# A minibinder at the strand edge of F-box and leucine-rich protein 22

The starting design is an 86-residue minibinder that lays its fourth strand alongside a strand of its target, F-box and leucine-rich protein 22, and rests its first helix on the neighbouring surface. Nothing here is measured: all structures and effects on binding are a model's predictions.

Target sequence: MWPLLTMHITQLNRECLLHLFSFLDKDSRKSLARTCSQLHDVFEDPALWSLLHFRSLTELQKDNFLLGPALRSLSICWHSSRVQVCSIEDWLKSAFQRSICSRHESLVNDFLLRVCDRVRGLNDTVAPGT

Starting binder sequence: MKIKIEIKSVDLSKGDHLKSNYKYLGGKSAIIRIVLILKDKDGKELIVRLYYKIKNPKSPEEIEELVKEIAERFAKLASKLLKRLQ

Predicted starting complex, target first:
Amino acid sequence: MWPLLTMHITQLNRECLLHLFSFLDKDSRKSLARTCSQLHDVFEDPALWSLLHFRSLTELQKDNFLLGPALRSLSICWHSSRVQVCSIEDWLKSAFQRSICSRHESLVNDFLLRVCDRVRGLNDTVAPGT
Amino acid sequence: MKIKIEIKSVDLSKGDHLKSNYKYLGGKSAIIRIVLILKDKDGKELIVRLYYKIKNPKSPEEIEELVKEIAERFAKLASKLLKRLQ
């Protein structure tokens, strides 16, 4: 009855689903992936994750993206951190600022080392974003 | 494998990236763009762009000094990344 007047997203073929997902941000892609296994399989398609943009350092720790060998471009906005802002201008003046900046550098270093591993395929068993 | 570090200032108003060749009379912020171009042994490229914001710069000379300090720190990071990608 009502199914004939409703088009469910899972009735689309994979190419259409990939195209739809390509317009979604990371959180929206993850939300759809949680609804069923078909959409989760689309979420895991490497074609969706060739370009990554992170608006803040806190986004690096989320579980809403994949790192893999299809990655070709990555951008990270350091200035939008919500936790504490590293002030390099004050680095030499304050042990507190050196501590914050060192922590932020370590977070980015560790992330970029993980990116290198995933681009090479060294950690194929590691869950996305974790 | 090749690593290239490029640092650019952005317009102190907001929005788009600009060349660093501008007069500075005081401003709100400047953004440094660091570009790492990483190649693996098969020639596959990964472009990494890091954007760092300088808050309340006092002069264009301060921006350039901070850019130099940041570039030196990221040169050390680039060496680590190069070793990992071998």

Binder residues Ile47, Arg49 and Tyr51 form backbone hydrogen bonds along the target stretch from Arg72 to Trp78. On the binder's helix, Leu81 and Leu85 cover a patch around target Cys116, while Arg73 and Arg84 form salt bridges with target Glu105 and Asp117, respectively.

Every replacement is in the binder. Each mutant is made from, and compared with, the parent sequence, meaning the best design up to that point.

## The helix face and the middle of the strand

What happens with histidine in place of Leu66 and phenylalanine in place of Leu77?

Prediction: The effect is about neutral, and the parent sequence stays. Leu77 meets only target Asn109, whereas the larger ring also reaches Leu112 and Leu113. His66 gives up leucine's contacts with target Ile88 and Glu89 and merely grazes Arg82, and the binder settles differently. Gain and loss may cancel.

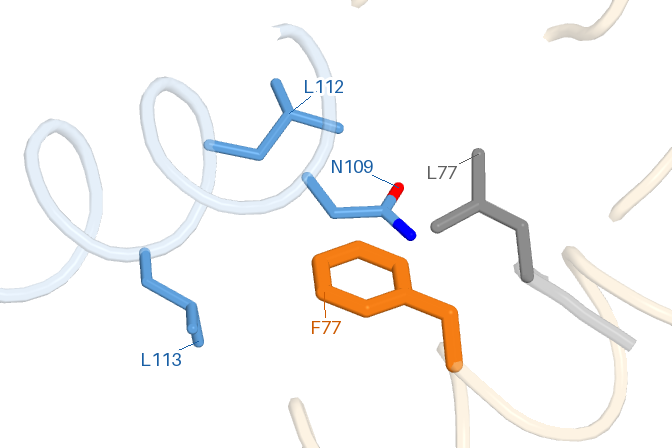
Phenylalanine in place of Leu77 near target Asn109, Leu112 and Leu113, with the old side chain gray, the new one orange and the target's residues blue. Only one of the repeated predictions is pictured each time, with dashes for its possible hydrogen bonds; the text counts only contacts that most of the models share.

How does the binder fare with tryptophan in place of both Leu50 and Arg73?

Prediction: The effect is strongly negative, and the mutant is dropped. In the parent sequence, Leu50 lies against target Ile76, and Arg73 touches target Trp91 and pairs with Glu105. The mutant cannot be placed reliably, so its contacts are unknown. Crowding by the bulky rings and removal of the positive charge are both plausible causes.

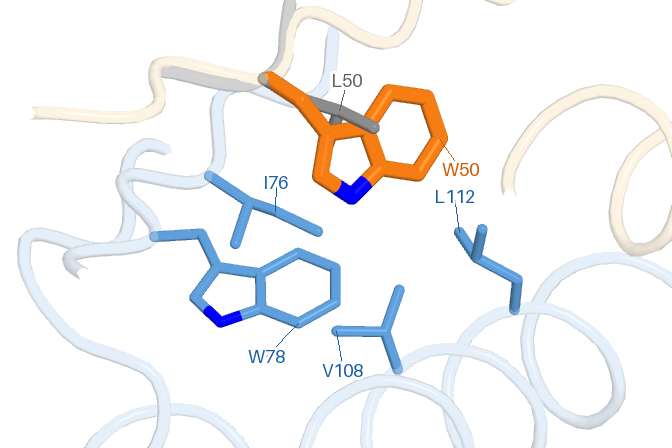
Tryptophan in place of Leu50, with target Ile76, Trp78, Val108 and Leu112.

What about isoleucine in place of Leu50?

Prediction: Here the effect is positive, and this mutant becomes the parent sequence. Isoleucine keeps the contact with target Ile76 and adds Trp78, while binder Lys44 comes up against the likewise positive target Arg72. Branching next to the backbone generally suits strands, and it probably offers a better nonpolar fit here without extra volume.

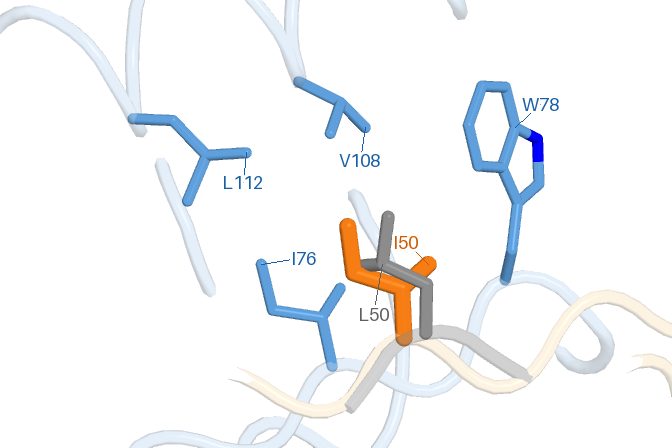
Isoleucine in place of Leu50, among target Ile76, Trp78, Val108 and Leu112.

What follows from phenylalanine in place of Arg49 and isoleucine in place of Glu69?

Prediction: The effect is roughly neutral, so neither is kept. Position 49 loses its hydrogen bond to target Ser73 but retains the backbone pairing and its contact with Ser75. Ile69 touches target Trp91, as glutamate does, and adds Leu92. The extra nonpolar contact brings no clear net benefit.

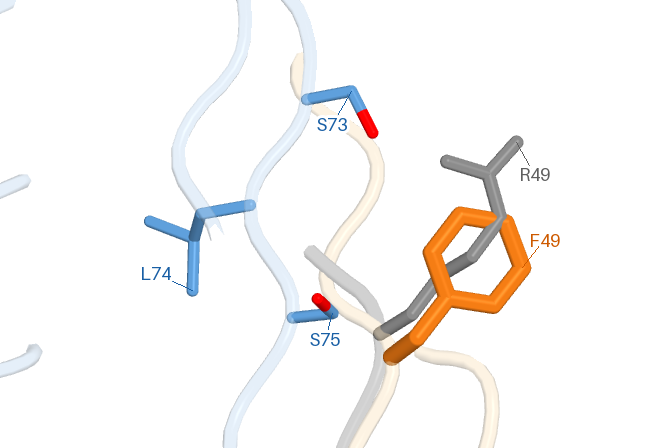
Phenylalanine in place of Arg49, beside target Ser73, Leu74 and Ser75.

## The far end of the strand

What do phenylalanine in place of Tyr52 and leucine in place of Ile54 do?

Prediction: Their joint effect is positive, and both enter the parent sequence. Phe52 holds on to target Trp78 and also meets Ile88. Leu54 reaches target Glu89, where isoleucine has no lasting partner, and binder Lys44 leaves target Arg72. A ring without a hydroxyl may suit the nonpolar surroundings, though this mutant cannot divide the credit.

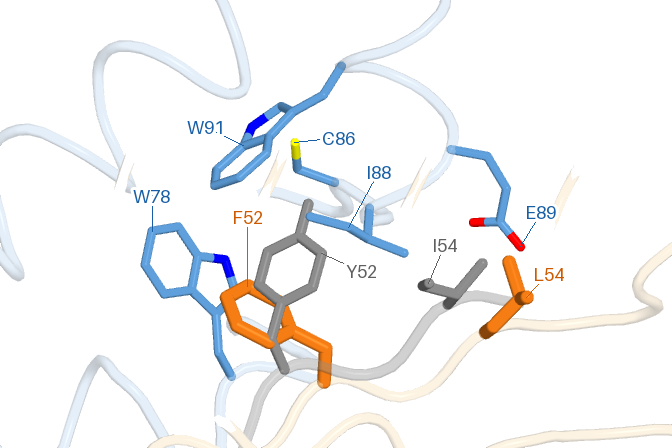
Phenylalanine in place of Tyr52 and leucine in place of Ile54, near target Trp78, Ile88 and Glu89.

And with tyrosine in place of Phe52 and leucine in place of Lys53?

Prediction: A negative effect results, leaving the parent sequence unchanged. Position 52 still touches target Trp78 and Ile88, and position 53 still touches target His79, so the contacts do not explain the decline. One possibility is the cost of returning a polar hydroxyl to a greasy site.

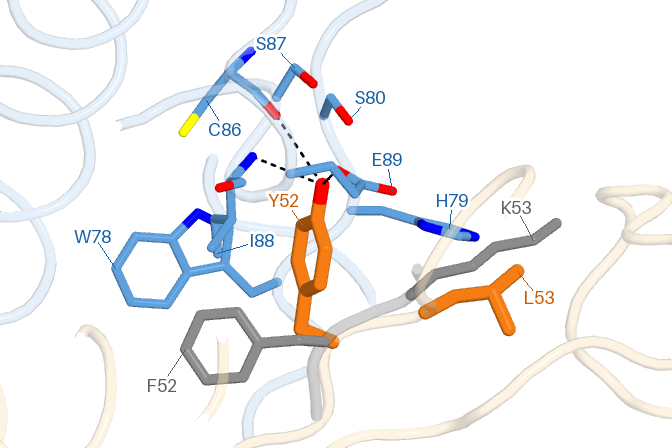
Tyrosine in place of Phe52 and leucine in place of Lys53, near target Trp78, His79 and Ile88.

## The helix arginines and the start of the strand

What is the effect of lysine in place of both Arg73 and Arg84?

Prediction: It is negative, and the arginines stay. The salt bridges to target Glu105 and Asp117 survive, as do the other contacts of position 84, while Lys73 leans on target Glu105 instead of Trp91. Arginine's broad, flat tip may supply packing or hydrogen-bond geometry that charge alone cannot, at either position.

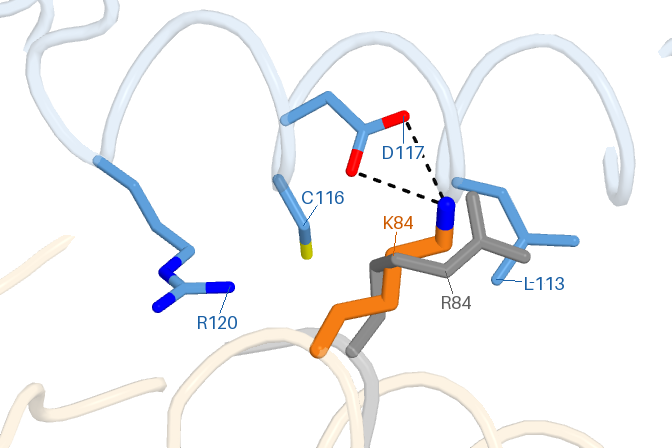
Lysine in place of Arg84, with target Leu113, Cys116, Asp117 and Arg120.

How do histidine in place of Arg73 and methionine in place of Leu77 compare?

Prediction: The effect is close to neutral, and the mutant is set aside. His73 trades the salt bridge for a hydrogen bond to target Asn109 while still touching Glu105. Met77 extends from target Asn109 to Leu113, and binder Lys53 gains backbone bonds to target Trp78 and Ser80. The salt bridge therefore seems dispensable when other contacts compensate.

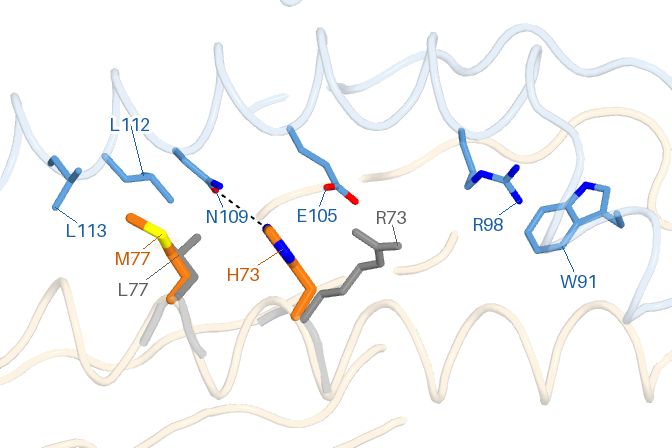
Histidine in place of Arg73 and methionine in place of Leu77, near target Trp91, Glu105, Asn109 and Leu113.

What comes of glutamate in place of both Leu46 and Arg84?

Prediction: The effect is large and negative, so the parent sequence stands. No dependable arrangement of the complex emerges. Leu46 ordinarily rests against target Leu71 and Arg72, and Arg84 pairs with target Asp117. The mutant could suffer from burying a charge at the first site, facing one acid with another at the second, or both.

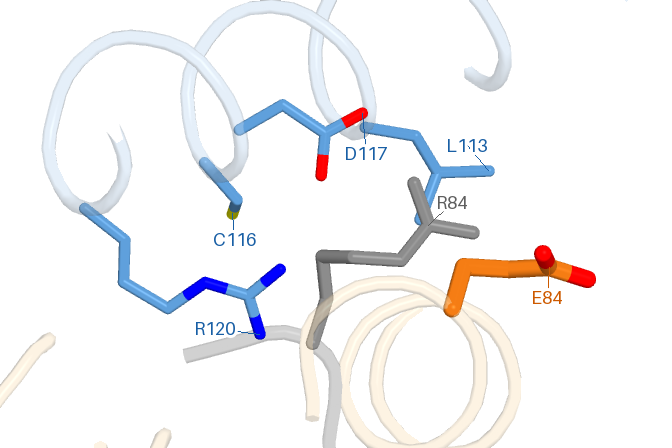
Glutamate in place of Arg84, overlaid on the parent sequence's pose beside target Leu113, Cys116, Asp117 and Arg120.

What if the binder has leucine in place of Ile47 and glutamate in place of Leu66?

Prediction: This pair has a strongly negative effect and is discarded. Leu47 preserves the backbone bonds to target Arg72 and Leu74, but Glu66 loses leucine's hold on target Ile88 and Leu92, and the binder moves. Since the histidine mutant also loses target Ile88 without a net penalty, lost packing is probably not the whole story. A negative charge near target Glu89, or leucine's weaker preference for strands, may contribute.

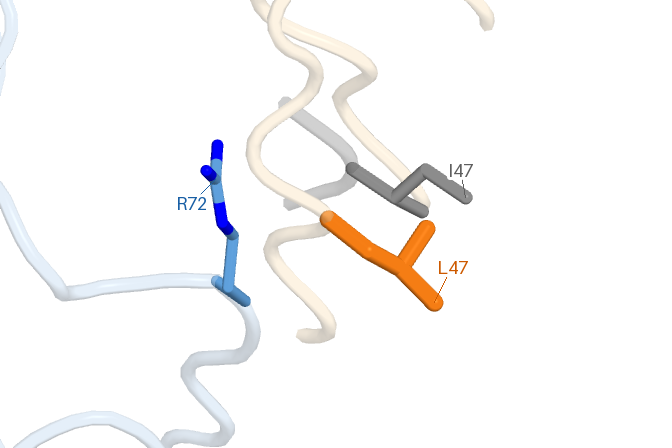
Leucine in place of Ile47, next to target Arg72.

## The rim of the interface

What happens with alanine in place of Asp40 and leucine in place of Ile70?

Prediction: The effect is positive, and both replacements pass into the parent sequence. Neither new side chain touches the target consistently, and position 70 actually gives up target Ile88. Elsewhere, binder Ile47 gains contact with target Ser73, and binder Leu85 with target Val119. The benefit may be indirect, through the binder's own packing, and cannot be assigned to either replacement.

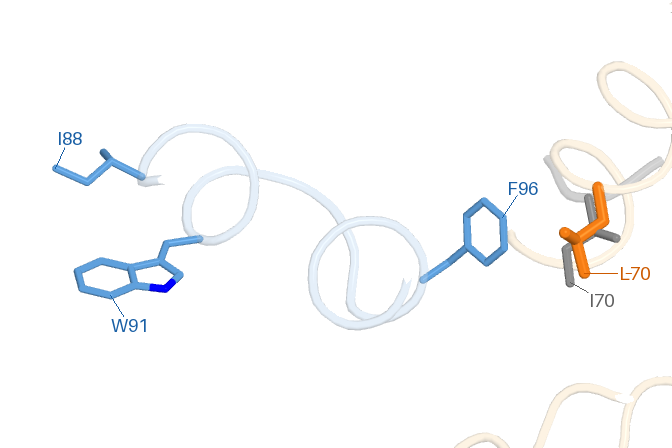
Leucine in place of Ile70, with target Ile88, Trp91 and Phe96.

What does lysine in place of both Asn56 and Glu65 do?

Prediction: With an essentially neutral effect, neither is adopted. Unlike asparagine, Lys56 approaches the target, though near the similarly charged Lys93. Position 65 remains out of contact. Binder Lys55 and Lys58 pick up target Ser87 and Glu89, respectively, perhaps offsetting any repulsion.

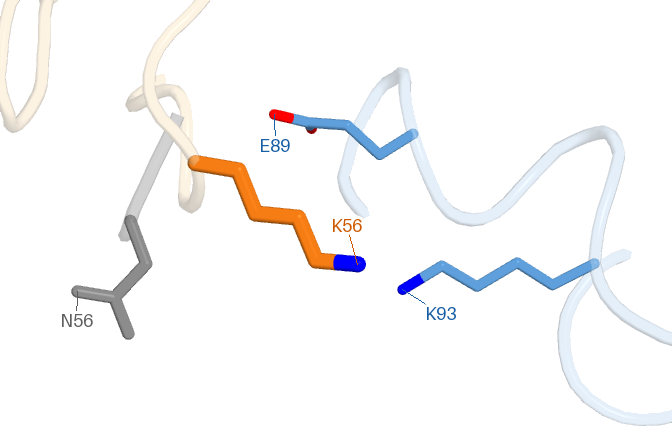
Lysine in place of Asn56, near target Glu89 and Lys93.

How does a mutant with tyrosine in place of Arg49 and phenylalanine in place of Arg84 fare?

Prediction: Its effect is negative, and the parent sequence is retained. Tyr49 keeps the strand pairing but loses the hydrogen bond to target Ser73. Phe84 still covers target Leu113, Cys116 and Asp117, but without the salt bridge or the backbone hydrogen bond to Arg120. Because an earlier mutant tolerates a ring at position 49, position 84 is the likelier cause.

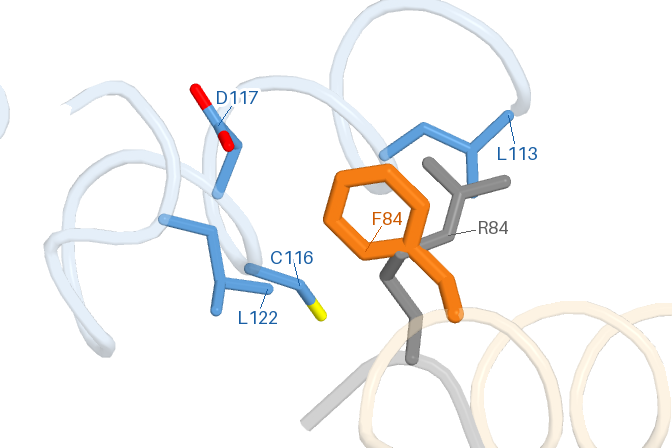
Phenylalanine in place of Arg84, with target Leu113, Cys116, Asp117 and Leu122.

What about lysine in place of Asn56 on its own?

Prediction: The effect is about neutral, and asparagine stays. The lysine just brushes target Glu89, which binder Lys58 also comes to touch. These small additions suggest that the loop position has little influence on predicted binding.

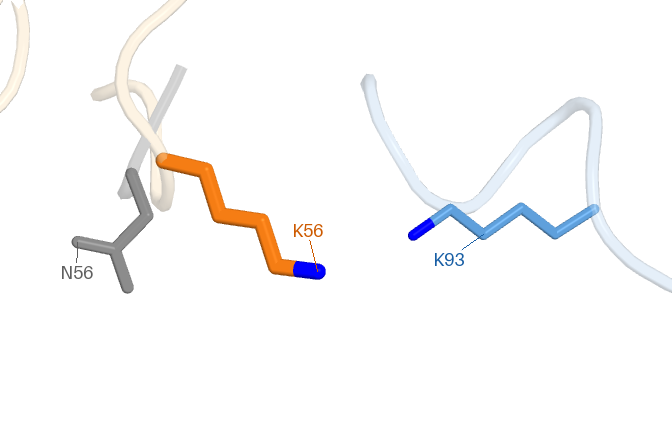
Lysine in place of Asn56, shown with target Lys93.

And leucine in place of Lys53 on its own?

Prediction: Its effect is near neutral, and it is not carried forward. Lysine only skims target Trp78 and His79, whereas leucine settles against His79. Although the parent sequence has since changed, this points to tyrosine at position 52 as the source of the decline when those two replacements come together.

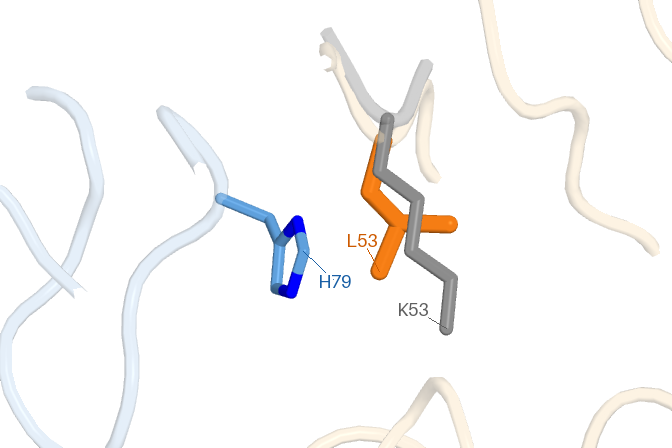
Leucine in place of Lys53, beside target His79.

## The paired strand and the ends of the helix

What results from phenylalanine in place of Arg49 and valine in place of Leu66?

Prediction: Overall the effect is roughly neutral, so the parent sequence holds. Phe49 again keeps the backbone pairing without the bond to target Ser73. Val66 meets target Ile88 and Leu92, which Leu66 no longer touches consistently, and binder Phe52 gains target Trp91. Position 49 seems to contribute mainly through its backbone.

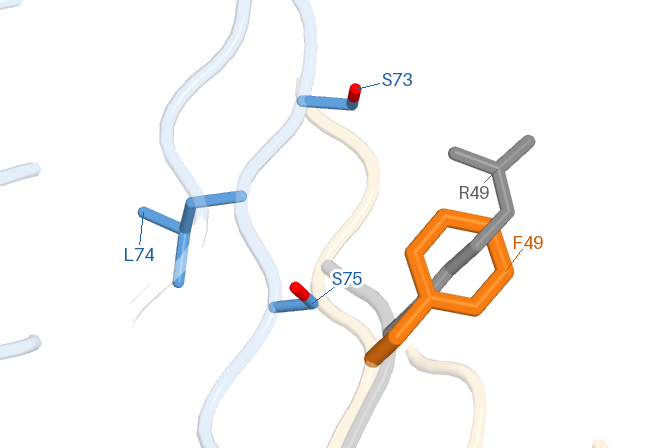
Phenylalanine in place of Arg49, along target Ser73, Leu74 and Ser75.

What do methionine in place of Leu46 and phenylalanine in place of Leu81 bring?

Prediction: The effect is strongly negative, and both are dropped. Met46 reaches beyond target Leu71 to Arg72, Val115 and Val119, while Phe81 keeps leucine's partners, target Leu112, Leu113 and Cys116. However, binder Ile47, Val48 and Arg84 lose target Ser73, Leu112 and Cys116, respectively. The longer or bulkier side chains may wedge their neighbours away, so added contacts need not mean a better fit.

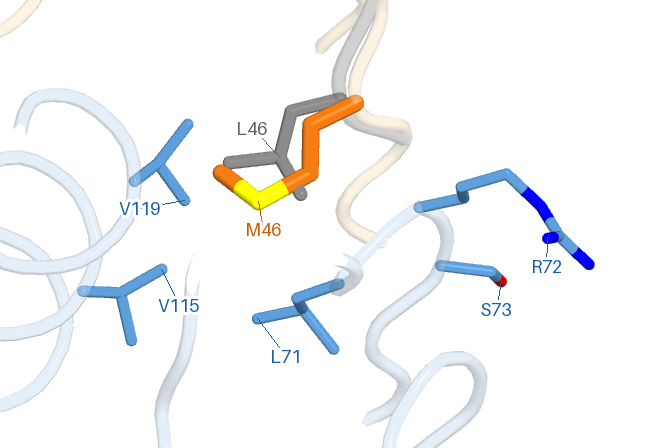
Methionine in place of Leu46, among target Leu71, Arg72, Val115 and Val119.

What happens with methionine in place of Ile47 and glutamine in place of Leu85?

Prediction: A large negative effect rules this mutant out. Met47 keeps its backbone bonds but leaves target Ser73. Gln85 abandons target Cys116 and Val119 for a hydrogen bond to Asn123. The binder repositions, and its Arg84 loses packing against target Cys116 and Asp117, along with the bond to Arg120. A polar residue may unseat the helix end, though methionine could share the blame.

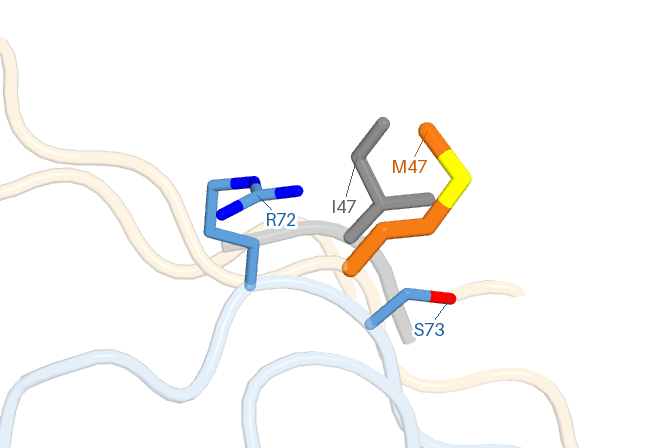
Methionine in place of Ile47, beside target Arg72 and Ser73.

## The whole interface

The best design carries alanine in place of Asp40, isoleucine in place of Leu50, phenylalanine in place of Tyr52, leucine in place of Ile54 and leucine in place of Ile70. Relative to the start, the predicted effect is strongly positive, and the interface is modelled with confidence.

Final binder sequence: MKIKIEIKSVDLSKGDHLKSNYKYLGGKSAIIRIVLILKAKDGKELIVRIYFKLKNPKSPEEIEELVKELAERFAKLASKLLKRLQ

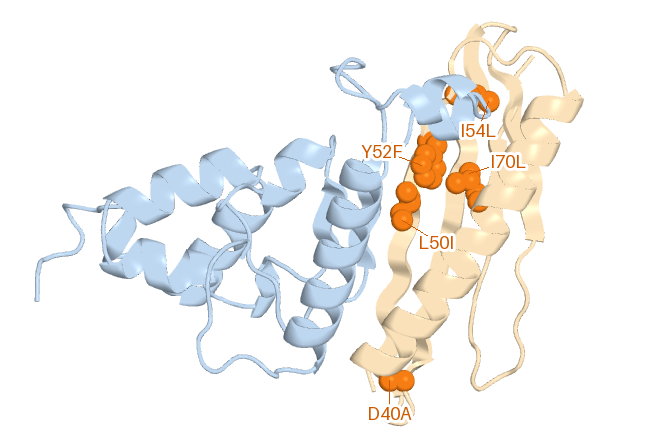
The whole final complex, with the target pale blue, the binder pale orange and the side chains that differ from the start as orange spheres.

The predictions favor a binder strand that pairs with the target through the backbone of positions 47, 49 and 51, and that presents nonpolar side chains to target Trp78: isoleucine at 50 and, probably, phenylalanine over tyrosine at 52. On the helix, they favor leucines at 81 and 85 against the target patch of Leu112, Leu113, Cys116 and Val119, with arginine at 84 bridging to target Asp117. Binder Arg73 suits target Glu105, although histidine is tolerated there alongside methionine at 77. The side chains at binder positions 49, 53 and 56 appear more forgiving.

The warnings come from paired replacements, so they apply most firmly to the pairs. The predictions disfavor tryptophans at 50 and 73, lysines at 73 and 84, aromatic rings at 49 and 84, and methionine at 46 with phenylalanine at 81. They also argue against designs that remove Arg84 or put charged or polar side chains on the nonpolar face, as with glutamate at 46 or 66 and glutamine at 85.